Minibinder design against a bacterial ribbon-helix-helix domain-containing protein

The binder covers a mostly helical surface of the target, a bacterial ribbon-helix-helix domain-containing protein, where nonpolar side chains lie among polar and charged ones. All structures and binding effects described here are computed, not measured.

Target sequence: MLTTTRFLPPEAVMCDIYASTDPSLYQSVARSVRIGGVVTSIKVERHFWQILEDIAAEGGLSLPQFLTQLHDEVIERRGEIGNFASLLRVVCATYLNRQLKP

Starting binder, 85 residues: MPPSPNDTPEERRLRPKLQRRMDLLAYIMNRVVNGEASDMTHEDIGIFLGDAEQILRELGYLIPPGEYESFRALLERAIAAHAAQ

Predicted starting complex, target first:
Amino acid sequence: MLTTTRFLPPEAVMCDIYASTDPSLYQSVARSVRIGGVVTSIKVERHFWQILEDIAAEGGLSLPQFLTQLHDEVIERRGEIGNFASLLRVVCATYLNRQLKP
Amino acid sequence: MPPSPNDTPEERRLRPKLQRRMDLLAYIMNRVVNGEASDMTHEDIGIFLGDAEQILRELGYLIPPGEYESFRALLERAIAAHAAQ
């Protein structure tokens, strides 16, 4: 049974409350994923993995297929990958943002 | 955030999505404030902070006042910490 811990008490320190609403969602999870011809280890929080799965499914892709397409697009646009895990978190935020628009 | 008696059907559907987005941004902002965001680039953190500003500006009317102030205060702290990097 989920509690109402997602509601913020007025006097609570924001850092502690937001960070601890459901700590299992923010457990870091490393997954080995084939991106193109290369098995890559990616470490992001469980909640971000869930969102990435949702993005892939919405596009009719497996997660490896989605990540490969994203990886290739980033190389095409930027010439390099950079911090892929950082980028994946931005991709998740962008996806959630789009769900709030008509 | 609980539904308001005066919500339109669209607003009632938006609130859970808004809460999910705010929870994710609050998580990122807490990491920034605590100096725990080295696994994200400075540029990407800026994008998250911009998203949080947009939520307050465009969707703040959906947020209960106490939660609004808590989110805004966290955002101000995260902006200050990010600028100091």
């Amino acid at each position: 049974m989920l509690t109402t811990t997602r509601f913020l008490p007025p006097e609570a320190v924001m850092c502690d409350i937001y960070a601890s609403t459901d700590p299992s969602l923010y457990q870091s999870v490393a997954r080995s994923v084939r991106i193109g011809g290369v098995v890559t280890s990616i470490k992001v929080e469980r909640h971000f993995w869930q969102i990435l799965e949702d993005i892939a499914a919405e596009g009719g892709l497996s997660l490896p297929q989605f990540l490969t397409q994203l990886h290739d697009e980033v190389i095409e646009r930027r010439g390099e990958i950079g911090n892929f895990a950082s980028l994946l978190r931005v991709v998740c935020a962008t996806y959630l943002n789009r769900q709030l628009k008509p | 955030m609980p539904p308001s008696p005066n919500d339109t059907p669209e607003e009632r559907r938006l609130r859970p999505k808004l809460q999910r987005r705010m929870d994710l941004l609050a998580y990122i902002m807490n990491r920034v404030v605590n100096g725990e965001a080295s696994d994200m680039t400075h540029e990407d953190i800026g994008i998250f902070l911009g998203d949080a500003e947009q939520i307050l500006r465009e969707l703040g009317y959906l947020i209960p006042p106490g939660e609004y102030e808590s989110f805004r205060a966290l955002l101000e702290r995260a902006i200050a910490a990010h600028a100091a990097q």

The binder's first helix lies against target Y18, Y26, E45 and F48 and reaches L96 through L100. The loop after it and the second helix face target N83, S86, R89 and V90, while the third helix meets target M14. Every replacement is made in the binder and compared with the working design, the best one up to that point.

1. D39→A changes a loop aspartate that forms a salt bridge with target R89 and a backbone hydrogen bond with target N83, while sitting near the like charge of target E45. In the prediction, the replacement seems to hurt binding severely, and it is dropped. The variant has no reliably modeled position on the target, so its contacts cannot be read. Losing the charge that pairs with R89 is a plausible cause.

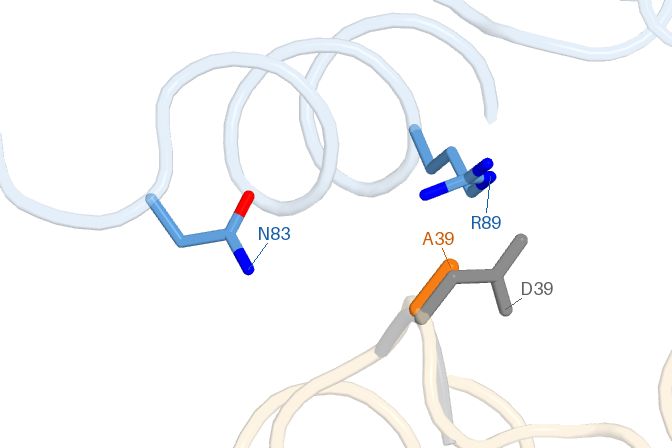
Binder D39→A with target N83 and R89, with the old side chain in gray, the new one in orange and target residues in blue. Throughout, dashed lines are the polar contacts of just the one model drawn; the discussion ignores those that don't recur across predictions.

2. A52→G is examined next, at a second-helix position with no consistent target contact. Predicted binding is enhanced, and the variant becomes the working design. The glycine makes no lasting contact either, but binder R13 gains hydrogen bonds to the backbone of target Q99 and K101. Removing a methyl group may let the helices settle differently, though the contacts do not establish why this helps.

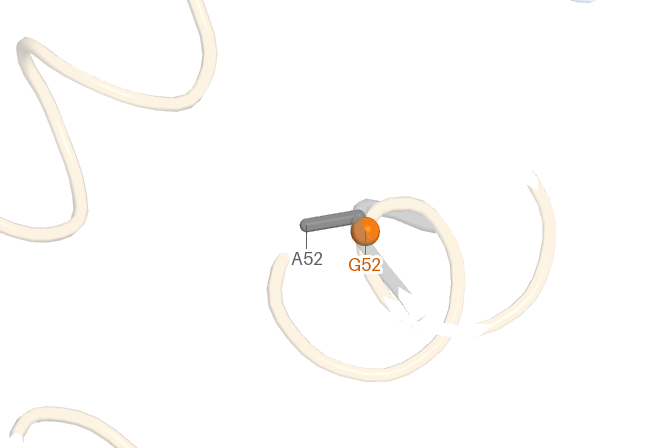
Binder A52→G, with no target residue near enough to be drawn.

3. R21→H replaces a first-helix arginine that rests against target A93, L96 and L100. Compared with the working design, predicted binding is better, and the replacement is kept alongside G52. Histidine touches the same residues, while binder L18, L24 and I28 gain contacts with target L100, L96 and F48, respectively. A compact, largely uncharged ring probably suits this nonpolar patch better than a long cation, letting the helix sit more snugly.

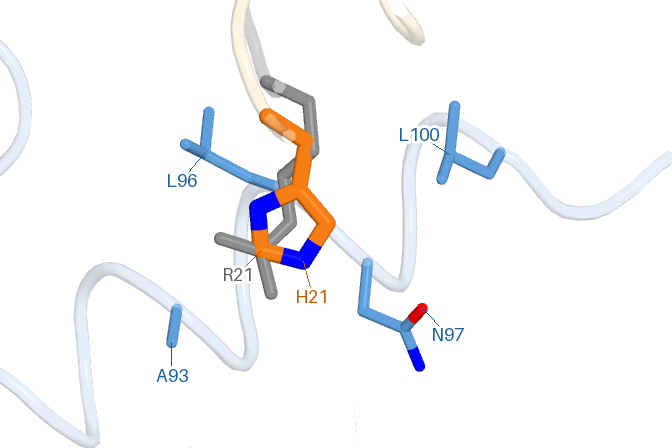
Binder R21→H with target A93, L96, N97 and L100.

4. Q19→R alters a first-helix glutamine that has no regular partner on the target. The modeled complex suggests essentially unchanged binding, so the working design stands. Arginine finds no partner either, which is probably why its charge is tolerated. Elsewhere, binder D51 comes into contact with target N97.

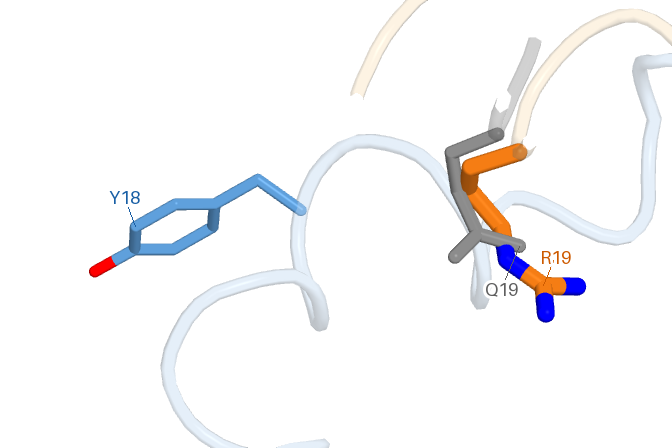
Binder Q19→R with target Y18.

5. L59→Y exchanges a second-helix leucine that leans on target L100. The replacement seems not to matter for predicted binding and is not adopted. Tyrosine keeps that contact and adds a hydrogen bond to the L100 backbone. Binder Q54 also bonds to target N97, while binder H21 loses touch with L100. Extra hydrogen bonds may bring little when water can satisfy the same groups.

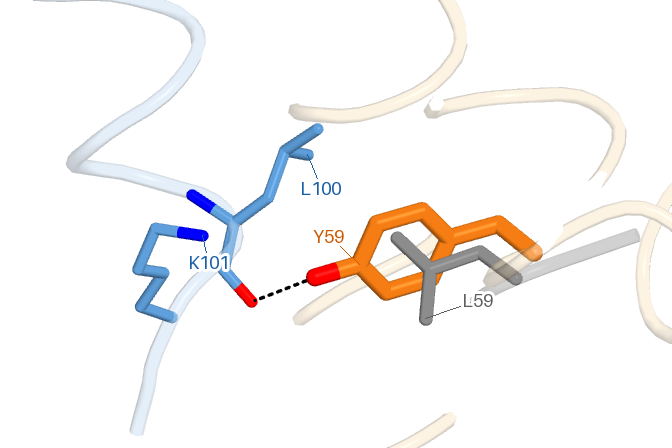
Binder L59→Y with target L100 and K101.

6. L14→P concerns another leucine against target L100, this one in the first helix. Predicted binding is diminished, and L14 stays. Proline makes no lasting target contact. Binder R13 loses its bonds to target Q99 and K101, and binder K17 leaves Q99, although binder Q54 gains a hydrogen bond to target N97. Proline lacks the amide hydrogen used in helical bonding, so it may distort this stretch as well as removing a nonpolar contact.

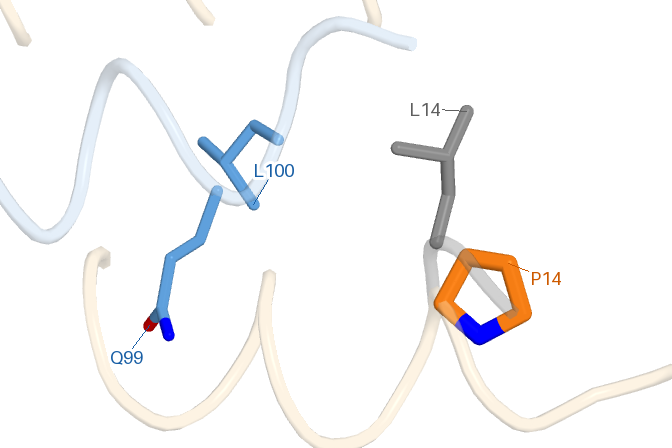
Binder L14→P with target Q99 and L100.

7. L59→V shortens the second-helix side chain that meets target L100. The variant is predicted to be equivalent to the working design, which is retained. Valine only grazes L100. Binder N30 now touches target Y18, and binder D51 and Q54 engage target N97. Since tyrosine gives a similar result, close packing at binder position 59 appears to contribute little.

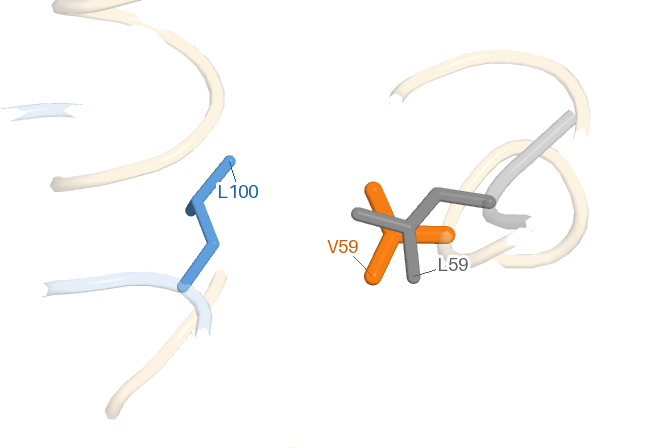
Binder L59→V with target L100.

8. T41→Q changes a loop threonine whose backbone hydrogen-bonds to target S86. The model suggests no real change in binding, and T41 remains. Glutamine preserves the bond and reaches target N83, while binder D44 loses its close fit against S86. A bond made through the backbone can survive a change of side chain, which likely explains the tolerance.

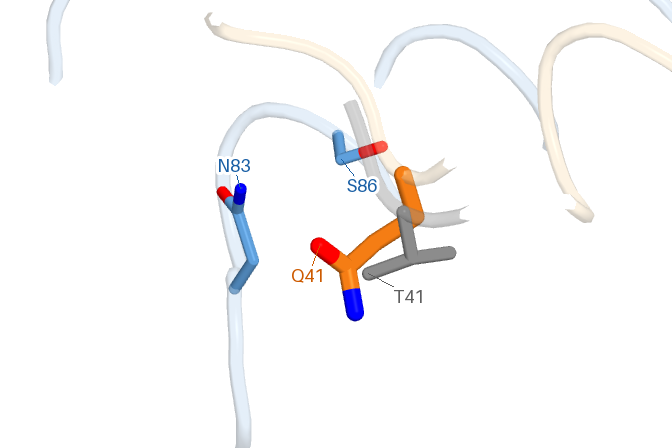
Binder T41→Q with target N83 and S86.

9. D39→S puts a small polar residue in place of the aspartate that pairs with target R89, bonds through its backbone to target N83 and lies near target E45. This seems to hurt predicted binding greatly, and D39 stays. Serine keeps the bond to N83 but cannot form the salt bridge. Binder R31 also loses its salt bridge to E45, and binder I28 and D44 lose their packing against target F48 and S86, respectively. Together with the alanine result, this suggests that the carboxylate organizes a cluster in which binder D39 and R31 complement target R89 and E45.

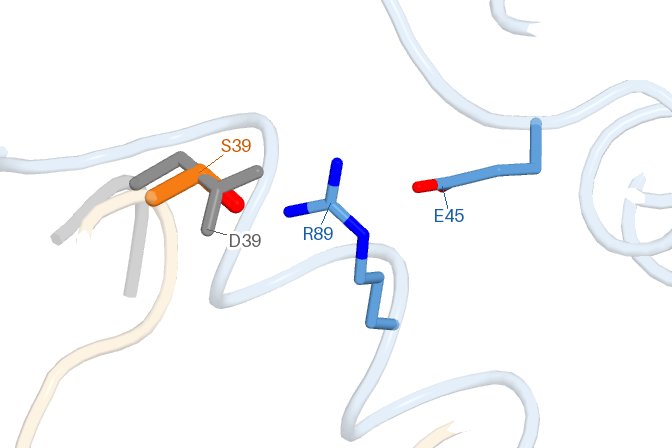
Binder D39→S with target E45 and R89.

10. L18→I swaps a first-helix leucine touching target L100 for its isomer. Predicted binding is essentially unaffected, and the replacement is not carried forward. Isoleucine merely brushes L100, and binder D51 picks up a contact with target N97. The exact fit at binder position 18 appears unimportant.

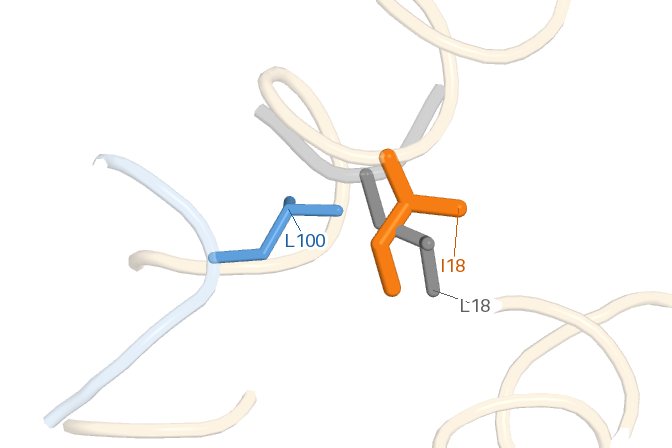
Binder L18→I with target L100.

11. K17→R replaces a first-helix lysine lying along target Q99. Predicted binding is on a par with the working design, which keeps its lysine. Arginine lies along Q99 too. Both side chains are long and positively charged, so they probably serve the same role.

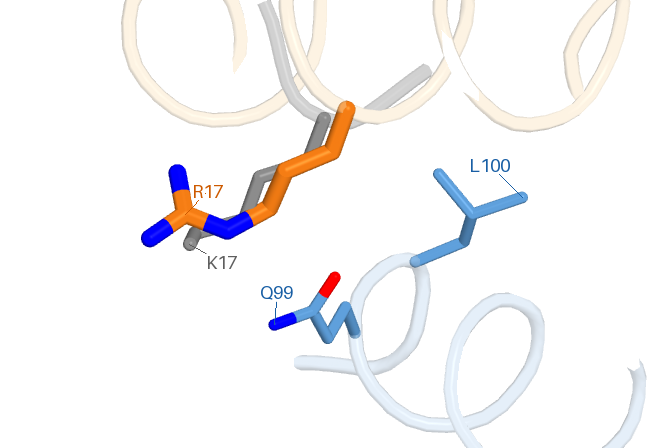
Binder K17→R with target Q99 and L100.

12. R13→V removes the first-helix arginine that hydrogen-bonds to the backbone of target Q99 and K101. The modeled complex suggests that binding stays about the same, and R13 is retained. Valine has no persistent target contact. Binder D51 gains a contact with target N97, and binder I28 loses one with target F48. The arginine's bonds thus look dispensable, making them a poor explanation for either the gain with A52→G or the loss with L14→P.

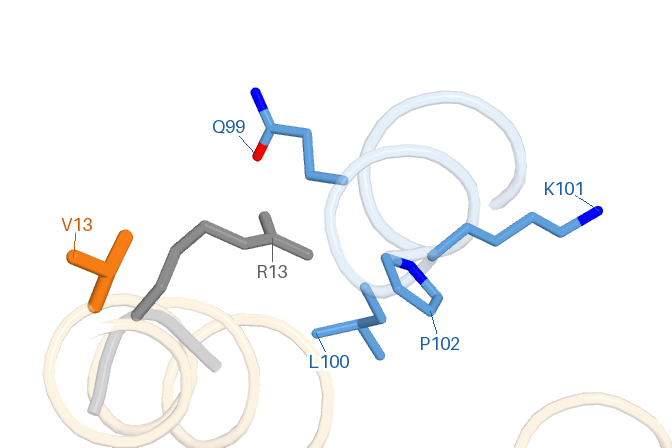
Binder R13→V with target Q99, L100, K101 and P102.

13. D44→L changes a second-helix aspartate that hydrogen-bonds to target S86 and nestles against S86 and V90. The replacement seems to cost a great deal of predicted binding and is discarded. Leucine holds on to V90 alone. Binder T41 loses its backbone bond to S86, and binder H21 and I28 lose contact with target A93 and F48, respectively. Leucine's side chain cannot accept a hydrogen bond, and the spread of the losses suggests that the polar link to S86 helps seat the whole binder.

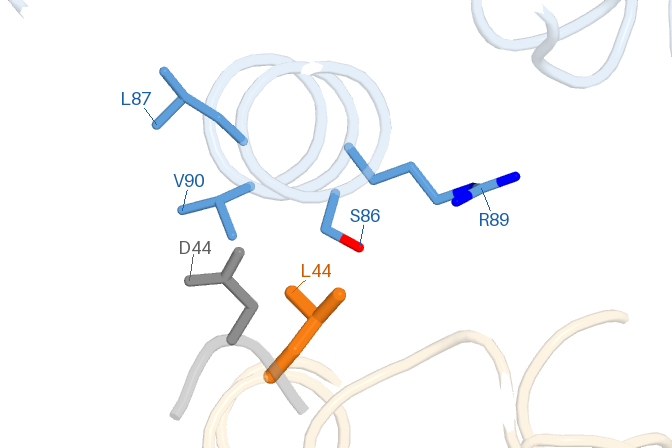
Binder D44→L with target S86, L87, R89 and V90.

14. F48→H is examined at the binder's own position 48, where a second-helix phenylalanine sits against target R89, V90 and A93. Predicted binding is enhanced, and H48 joins G52 and H21 in the working design. Histidine stays against R89 and V90 but no longer reaches A93. A smaller, more polar ring may fit better beside the charged cluster, although no new contact accounts for the gain.

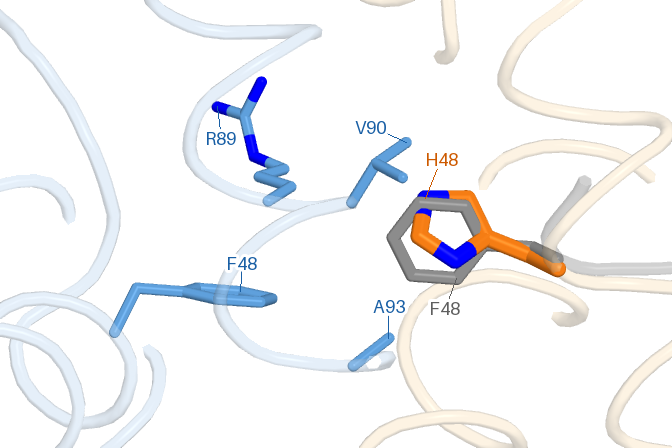
Binder F48→H with target F48, R89, V90 and A93.

15. L18→A trims a first-helix side chain that touches target L100. The variant comes out level with the working design in predicted binding, so L18 stays. Alanine hardly reaches L100, and binder H21 also loses contact with it. As with isoleucine, a looser fit is tolerated, perhaps because other binder residues still cover L100.

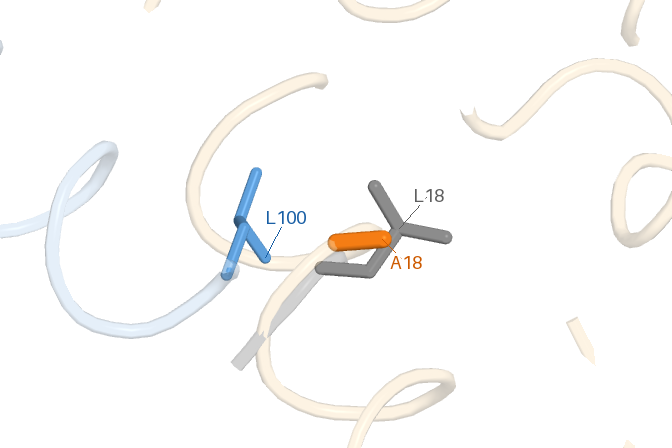
Binder L18→A with target L100.

16. A73→R alters a third-helix alanine that makes no sustained target contact. The model suggests that binding neither tightens nor loosens appreciably, and the working design stands. Arginine also fails to engage the target, so its added length and charge presumably have little to act on.

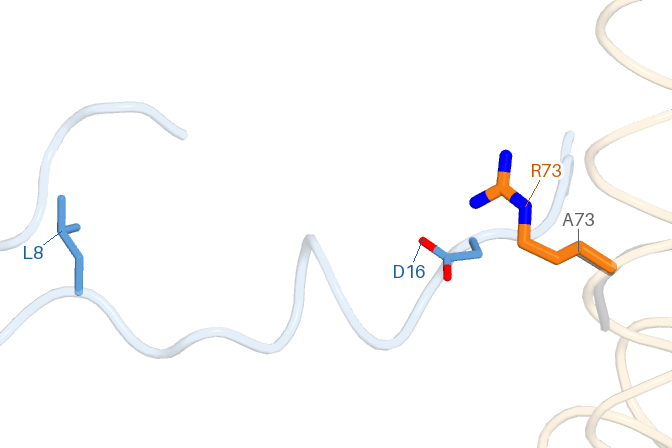
Binder A73→R with target L8 and D16.

17. L59→F places an aromatic ring where a second-helix leucine meets target L100. It seems to make no real difference to predicted binding and is not kept. Phenylalanine maintains the contact, while binder H21 and I55 lose theirs with L100. With tyrosine and valine also neutral, this position appears indifferent to side-chain size over the range tried.

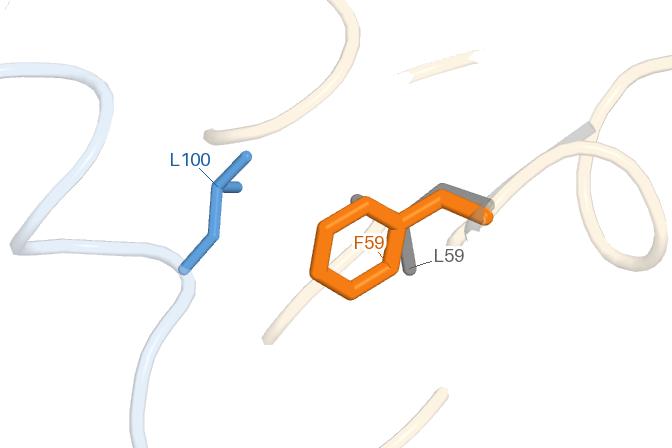
Binder L59→F with target L100.

The best design overall carries R21→H + F48→H + A52→G. It is predicted to bind far better than the starting binder, and its interface is modeled with confidence.

Final binder: MPPSPNDTPEERRLRPKLQRHMDLLAYIMNRVVNGEASDMTHEDIGIHLGDGEQILRELGYLIPPGEYESFRALLERAIAAHAAQ

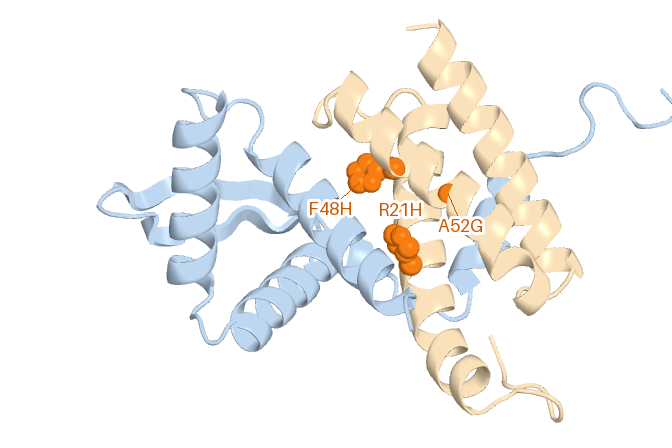
The whole final complex, with the target in pale blue, the binder in pale orange and the side chains that differ from the start as orange spheres.

Against this target, the predictions most strongly favor keeping aspartate at binder position 39, opposite target R89, and at position 44, bonded to target S86. Binder R31 completes the charged cluster by pairing with target E45, and binder Y27, L24 and I28 cover target F48, though none of these was varied. Histidine is favored over arginine at binder position 21, against target A93, L96 and L100, and over phenylalanine at binder position 48, beside target R89 and V90. Glycine is favored over alanine at binder position 52, for reasons the contacts leave open.

Binder positions 13, 17, 18, 19, 41, 59 and 73 tolerate the replacements tried, and extra bulk or hydrogen bonding near target L100 brings no predicted gain. The predictions argue against removing the charge at binder position 39, putting a nonpolar side chain such as leucine at 44, or placing proline in the first helix at 14.